Interviewer: What chemical problem does this head decoration protein pose for a nanobody?

Designer: The site mixes strands bearing tyrosines and small residues with loops rich in isoleucine and proline. A binder has to cover uneven, greasy patches while accommodating hydroxyls and exposed backbone. All structures and binding outcomes here are computed, with nothing measured.

Interviewer: The target sequence is: MIADSQHHSIAAQPIIITGNQPITTVTVTIAKGQKLKPYSVLGRDNKGQYRLSDKNANDGSEVPDCVLPYAMDTTSKETTAGVYTSICLNPAILQLGPGHTTDTVFQPLRERGILLQAPSIF

The starting nanobody is: EVQLVESGGGLVQTGGSLRLSCTASGSIVRLIEMGWYRQVPGTQYELVAGIFFGGFTAYEDSVKGRFTISRDNAKNTLYLQMNSLKPEDTGMYYCAGISPSRRSESWGQGTQVTVSS

A model of the two together, with the target as the first chain:
Amino acid sequence: MIADSQHHSIAAQPIIITGNQPITTVTVTIAKGQKLKPYSVLGRDNKGQYRLSDKNANDGSEVPDCVLPYAMDTTSKETTAGVYTSICLNPAILQLGPGHTTDTVFQPLRERGILLQAPSIF
Amino acid sequence: EVQLVESGGGLVQTGGSLRLSCTASGSIVRLIEMGWYRQVPGTQYELVAGIFFGGFTAYEDSVKGRFTISRDNAKNTLYLQMNSLKPEDTGMYYCAGISPSRRSESWGQGTQVTVSS
């Protein structure tokens, strides 16, 4: 058991990038009706629009495709956004849609160039 | 490595304004995203405002309409204009950015903002 003095420190700055993967981005259309947090994992629907990837969807968006690095609210209308298409991320910062876990998004994202790696043990 | 240095924090009354600056040691245009995080001691860091690739900007709901993020590429500086400040805006404000060429994030040392009643 580590002494309490170490656990009284201020919360650490978030670790975002955890590996040496080229970083690429594109602009996409986010479907109407989304309320997204930073680092939401998105899927592409059958109209070519992006939404929070829901594992139980059946329009194609159930497959994780990219990561949105900022919050968005598209309740009133569809909106364009920049997303990461290649990057190496700490899985702890991701916002996952219904039914998804780190395990379920790992391989689809890796196939697209988004690697998930935990921070190195210090 | 890109070094980031914040300035412009201070003590201000409720309803007042402050402008934070974050100067980068390298070209700020090469950063794929930059933003301001704030931390109230004992809590997690909160992304307050960010400017992202493609010129997209985003704000935490509690600051929308009051804070404006911008950058000046010629001065290698990111700004946060904070208007209509409230006591709950009190915290340490950090500039952070991501370098795609270094595949890493950089953090400044922080600047304190204190909003009195």
């Amino acid at each position: 058991m580590i002494a309490d003095s170490q656990h009284h420190s201020i919360a650490a700055q978030p670790i975002i990038i955890t590996g040496n993967q080229p970083i690429t981005t594109v602009t996409v259309t986010i479907a109407k009706g989304q309320k997204l947090k930073p680092y939401s994992v998105l899927g592409r629907d059958n109209k070519g629009q992006y939404r929070l990837s829901d594992k139980n969807a059946n329009d194609g968006s159930e497959v994780p495709d990219c990561v949105l690095p900022y919050a968005m609210d598209t309740t009133s209308k569809e909106t364009t956004a920049g997303v990461y298409t290649s990057i190496c991320l700490n899985p702890a910062i991701l916002q996952l849609g219904p039914g998804h876990t780190t395990d379920t998004v790992f391989q689809p994202l890796r196939e697209r160039g988004i690697l998930l790696q935990a921070p190195s043990i210090f | 490595e890109v070094q980031l240095v914040e300035s412009g924090g201070g003590l201000v009354q409720t309803g007042g304004s402050l402008r934070l600056s974050c100067t980068a040691s390298g070209s700020i245009v090469r950063l794929i995203e930059m933003g301001w995080y704030r931390q109230v001691p004992g809590t997690q860091y909160e992304l307050v405002a960010g400017i992202f690739f493609g010129g997209f900007t985003a704000y935490e709901d509690s600051v929308k309409g009051r804070f404006t993020i911008s950058r000046d590429n010629a001065k290698n500086t990111l700004y946060l204009q904070m208007n209509s400040l409230k006591p709950e805006d009190t915290g340490m404000y950090y500039c952070a950015g991501i370098s795609p060429s270094r595949r890493s994030e950089s953090w400044g040392q922080g600047t304190q903002v204190t909003v009195s009643s």

Numbering runs sequentially along each chain, with no antibody scheme. What happens with the binder edits F56->M in CDR2 and R103->M in CDR3?

Designer: Together they are expected to hurt. F56 lies against target Y70, T80, A81 and G82, whereas methionine keeps only Y70. M103 loses the hydrogen bond to target N20 and the contact with I23. Binder Y45 gains a backbone bond to target Q13, but the start remains the running best, and neither edit can be blamed alone.

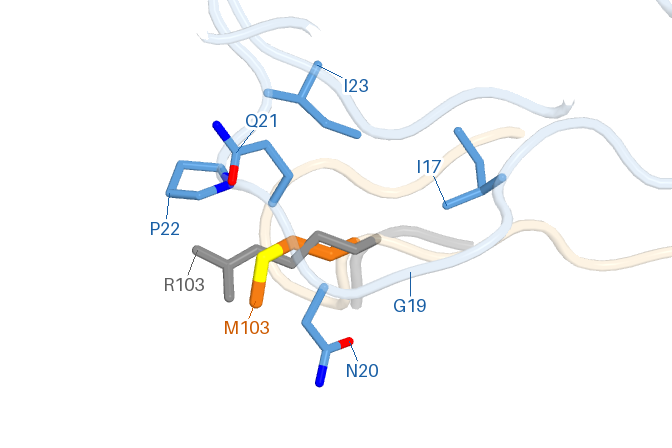
R103->M near target N20, Q21, P22 and I23, with the old side chain gray, the new one orange and target residues blue. Throughout, dashed lines are the polar contacts of just the one model drawn; the description keeps to bonds found in a majority of the models.

Interviewer: What about F53->V, in CDR2?

Designer: Predicted affinity is much lower. The phenyl ring spans target T25, P69, G82, V83 and Y84. Valine reaches only T25 and G82, so it seems too short for this patch.

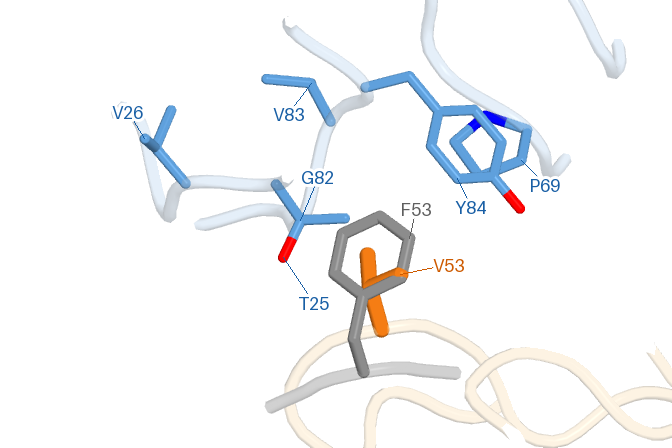
F53->V beside target T25, P69, G82, V83 and Y84.

Interviewer: And F53->L?

Designer: Computed binding goes down sharply. The nanobody cannot be placed reliably, so there are no new contacts to read. Being hydrophobic is apparently not enough here.

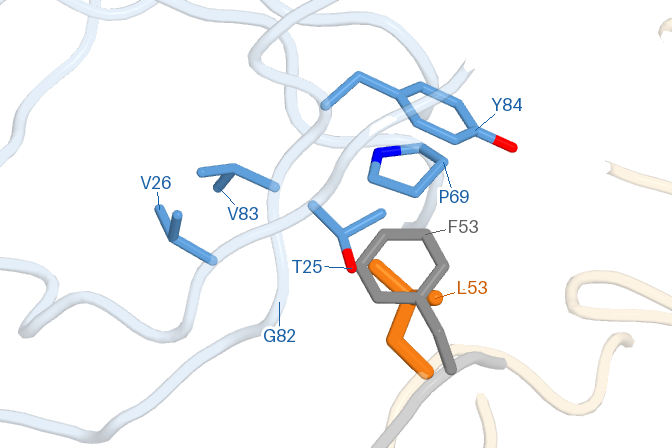
F53->L with target T25, P69, V83 and Y84.

Interviewer: How does S99->Q fare in CDR3?

Designer: It is predicted to impair binding. Serine only grazes target I23, and glutamine finds no lasting partner. The contacts do not explain the decline.

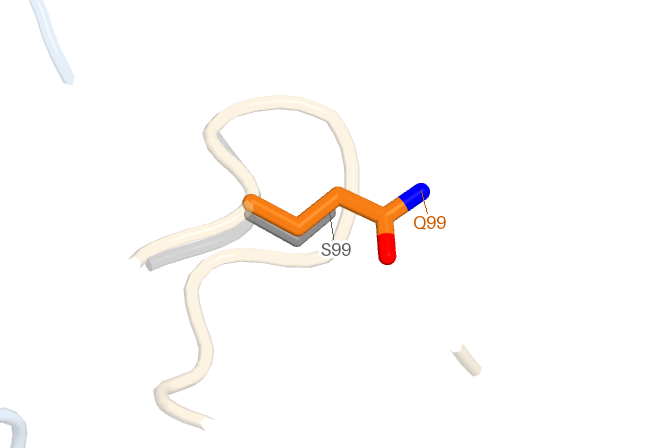
S99->Q, with no target residue close enough to draw.

Interviewer: And its neighbor, P100->G?

Designer: Predicted binding is improved, and this becomes the running best. Glycine gives up most of proline's contact with target I23, but binder I32 now meets that residue. A more flexible CDR3 may let the loops settle differently.

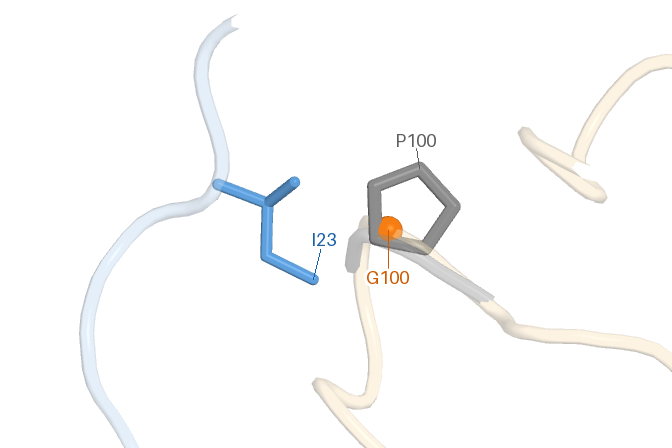
P100->G next to target I23.

Interviewer: With G100 in place, what does F52->L do in CDR2?

Designer: It is expected to hurt badly. F52 rests against target P69 and Y70, and leucine yields no dependable model of the complex. Proline and tyrosine both pair well with aromatic faces, which may be what is missing.

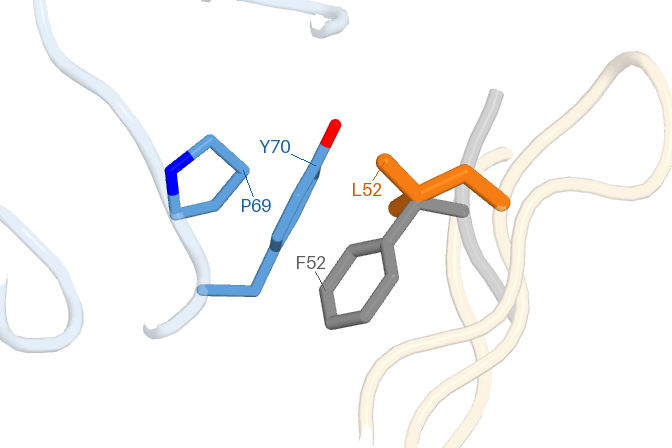
F52->L laid onto the earlier pose, beside target P69 and Y70.

Interviewer: What comes of F53->S?

Designer: Predicted affinity is lower. Serine touches and hydrogen-bonds to target T25 but abandons the rest of the ring's patch. That bond may be why the decline is milder than with valine or leucine, although those were made before G100.

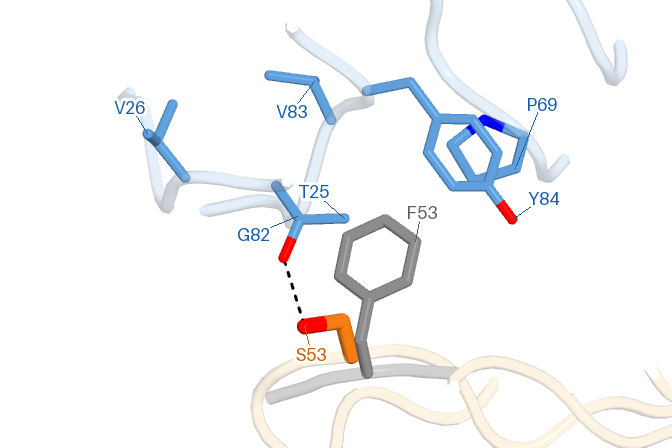
F53->S near target T25, G82, V83 and Y84.

Interviewer: And F53->L on the G100 background?

Designer: Predicted binding is again greatly reduced. The binding position is once more uncertain, so the CDR3 edit does not make up for losing the ring.

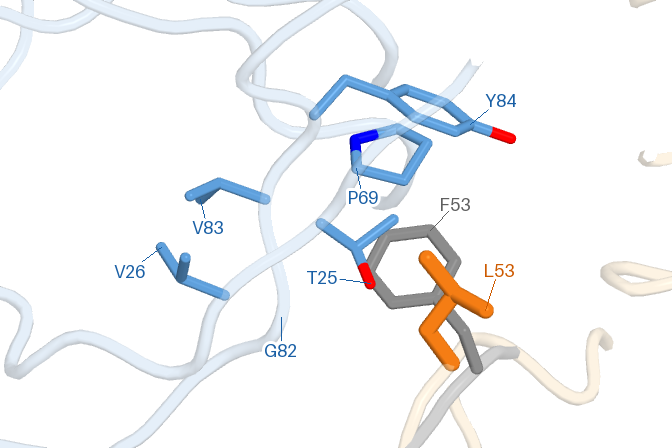
F53->L overlaid on the earlier pose, with target T25, P69 and Y84.

Interviewer: What about F52->L together with E105->H in CDR3?

Designer: Computed binding falls steeply. In the running best, E105 lies along target I15 and I16 and hydrogen-bonds to the backbone of I16 and I17. The variant has no trustworthy placement, but F52->L does that alone, so this says little about histidine.

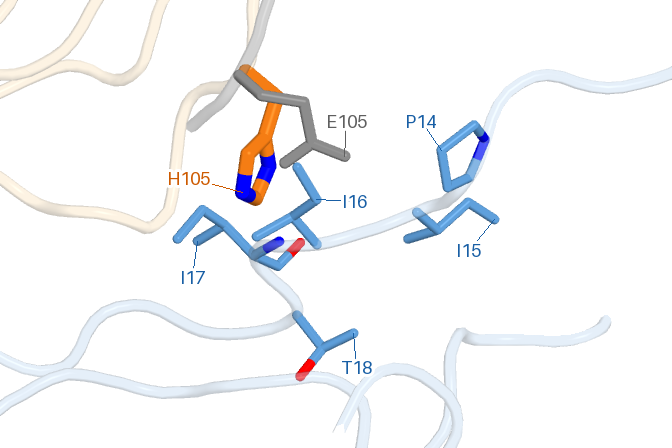
E105->H superposed on the earlier pose, beside target P14 through T18.

Interviewer: How does E105->Q do?

Designer: It is expected to help, and joins G100 in the running best. Glutamine keeps those contacts and adds a hydrogen bond to the backbone of target P14, while binder I98 picks up target I16. An amide can both donate and accept hydrogen bonds, which plausibly suits exposed backbone better than a carboxylate does.

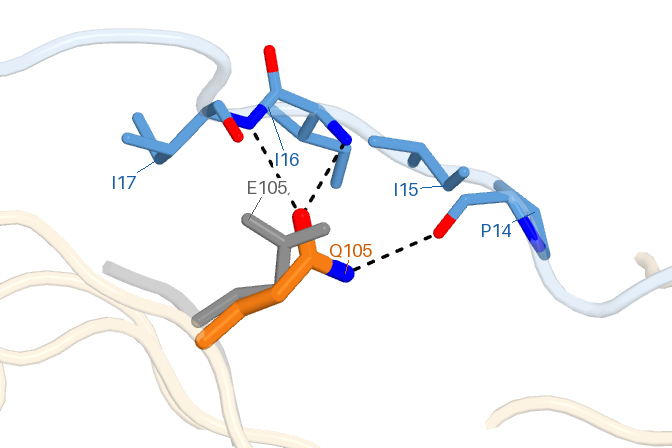
E105->Q alongside target P14, I15, I16 and I17.

Interviewer: In CDR1, what does E33->W do?

Designer: Predicted affinity is far lower. Glutamate hydrogen-bonds to target Y39 and Y84, while tryptophan holds no consistent contact. Gains elsewhere, such as binder Y37 against target P14, do not compensate. The indole may simply be too bulky.

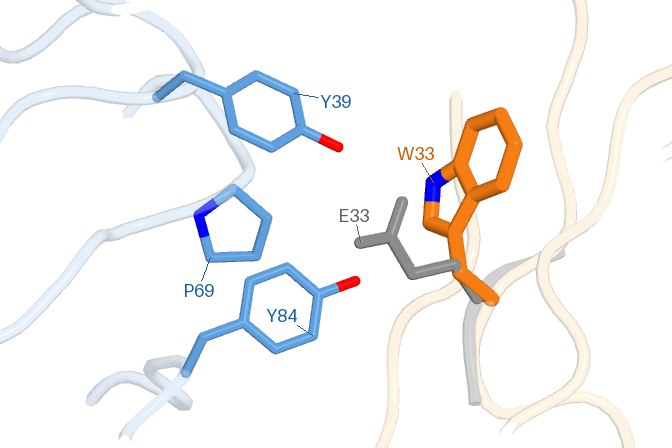
E33->W near target Y39, P69 and Y84.

Interviewer: And R103->P?

Designer: Predicted binding is essentially unchanged, so arginine stays. Proline keeps target I23 but loses N20, hydrogen bond included, and binder Q105 slips off target I15. The bond to N20 therefore looks dispensable.

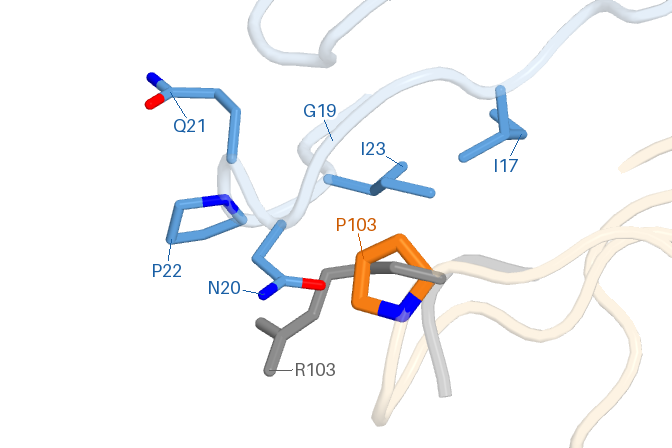
R103->P by target N20, Q21, P22 and I23.

Interviewer: What about E33->V?

Designer: Computed binding stays about level, and the edit is not kept. Valine only brushes target Y84 and cannot bond to either tyrosine, while other contacts shift, with binder F56 gaining target T27. Set beside tryptophan, this suggests that size matters more here than the hydrogen bonds.

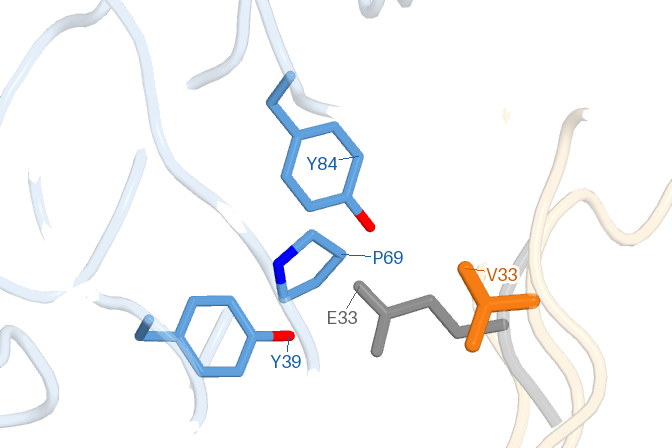
E33->V with target Y39, P69 and Y84.

Interviewer: How does F53->I fare?

Designer: It is predicted to impair binding severely. Of the ring's partners, isoleucine retains only target T25. A branched chain seems unable to cover what a flat face does.

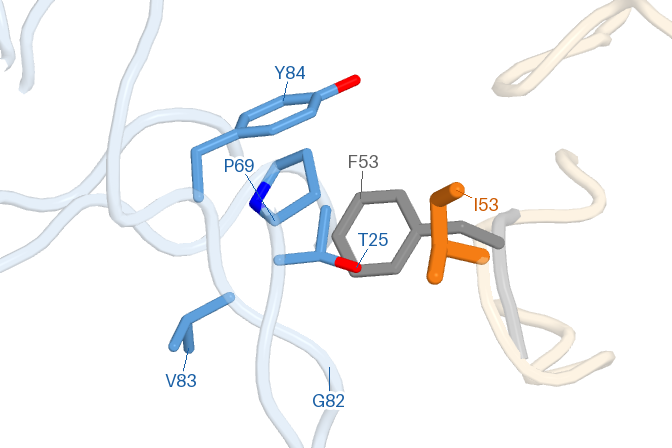
F53->I beside target T25, P69, G82 and Y84.

Interviewer: And F53->Y?

Designer: Predicted binding is strongly reduced. Tyrosine meets target T25 and V26 but leaves P69, G82, V83 and Y84. The added hydroxyl probably does not fit where the phenyl sits, displacing the ring.

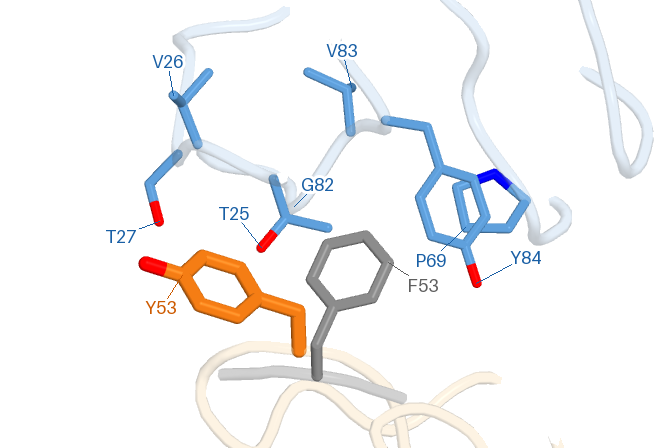
F53->Y near target T25, V26, P69 and Y84.

Interviewer: What happens with F56->L?

Designer: Computed binding goes down a long way. Leucine just skims target Y70 and loses T80, A81 and G82, much as methionine does. Those small residues likely offer a shallow surface that a ring covers better.

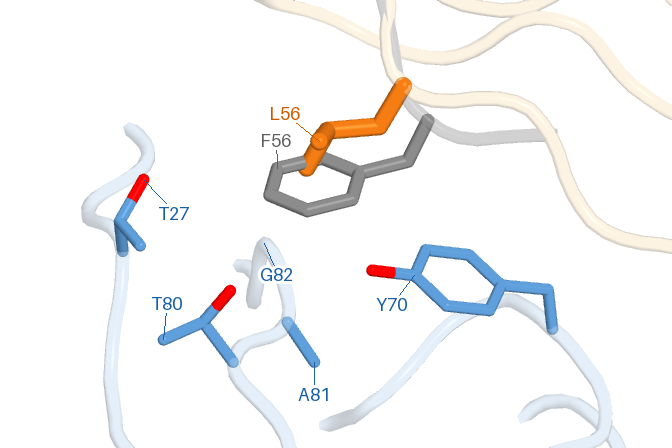
F56->L with target Y70, T80, A81 and G82.

Interviewer: And F52->I combined with F53->H?

Designer: The pair is expected to hurt considerably. I52 keeps target P69 and Y70 and adds G82, but H53 has only a glancing contact with T25. The interface rearranges, with binder F56 leaving target Y70 and binder E33 and M34 meeting it. Histidine fits the pattern at position 53, though this step cannot separate the edits.

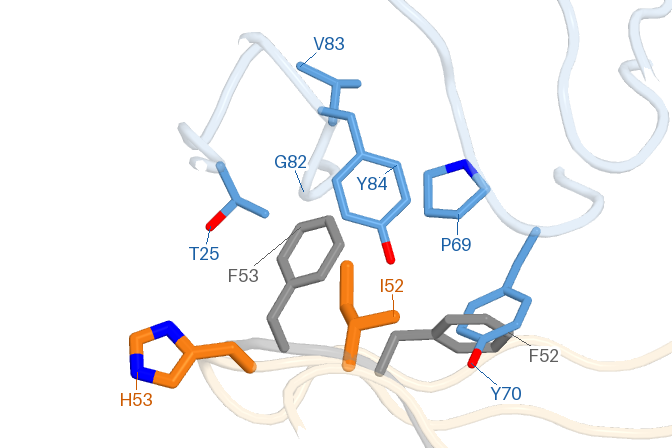
F52->I and F53->H near target T25, P69, Y70 and Y84.

Interviewer: What about I32->V in CDR1 with F52->Y?

Designer: Predicted affinity is higher, making this the running best. V32 keeps target Y84 but lets go of I23, and Y52 preserves the ring contacts with P69 and Y70. Binder Q105 loses target I15 and its bond to I17. The contacts do not account for the gain, and neither edit can take sole credit.

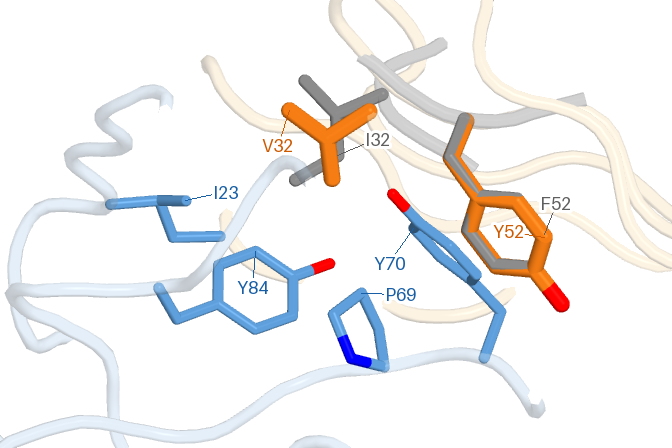
I32->V and F52->Y with target I23, P69, Y70 and Y84.

Interviewer: Which design is best overall?

Designer: The one carrying I32->V, F52->Y, P100->G and E105->Q. Its predicted binding is greatly improved over the start, and its interface is modelled with confidence.

Its sequence is: EVQLVESGGGLVQTGGSLRLSCTASGSIVRLVEMGWYRQVPGTQYELVAGIYFGGFTAYEDSVKGRFTISRDNAKNTLYLQMNSLKPEDTGMYYCAGISGSRRSQSWGQGTQVTVSS

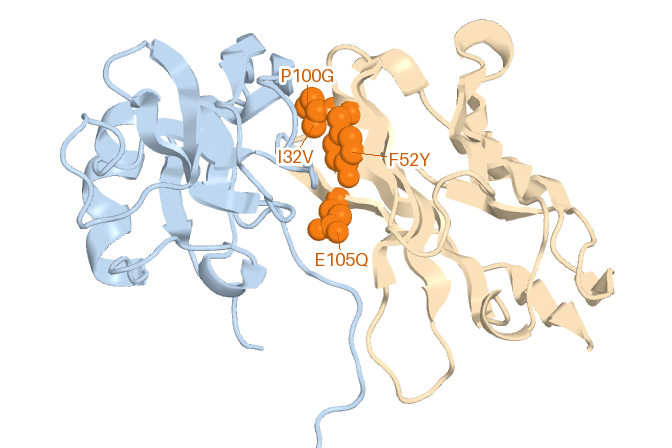
The final complex, with the target pale blue, the binder pale orange and side chains that differ from the start as orange spheres.

Interviewer: So what does this target want from a binder?

Designer: The predictions favor an aromatic cluster in CDR2. Position 53 wants phenylalanine over target T25, P69 and G82 through Y84. Position 52 takes phenylalanine or tyrosine against target P69 and Y70, and F56 covers target Y70 and T80 through G82.

In CDR3, they favor glycine at 100 and glutamine at 105, whose amide bonds to the backbone of target P14 and I16. Binder I98 and framework Y45 and W107 also line that target loop, though their roles are untested. Position 33 tolerates valine, and 103 tolerates proline.

The predictions argue against leucine at 52 or 56, tryptophan at 33, glutamine at 99, and every replacement tried for F53, even tyrosine.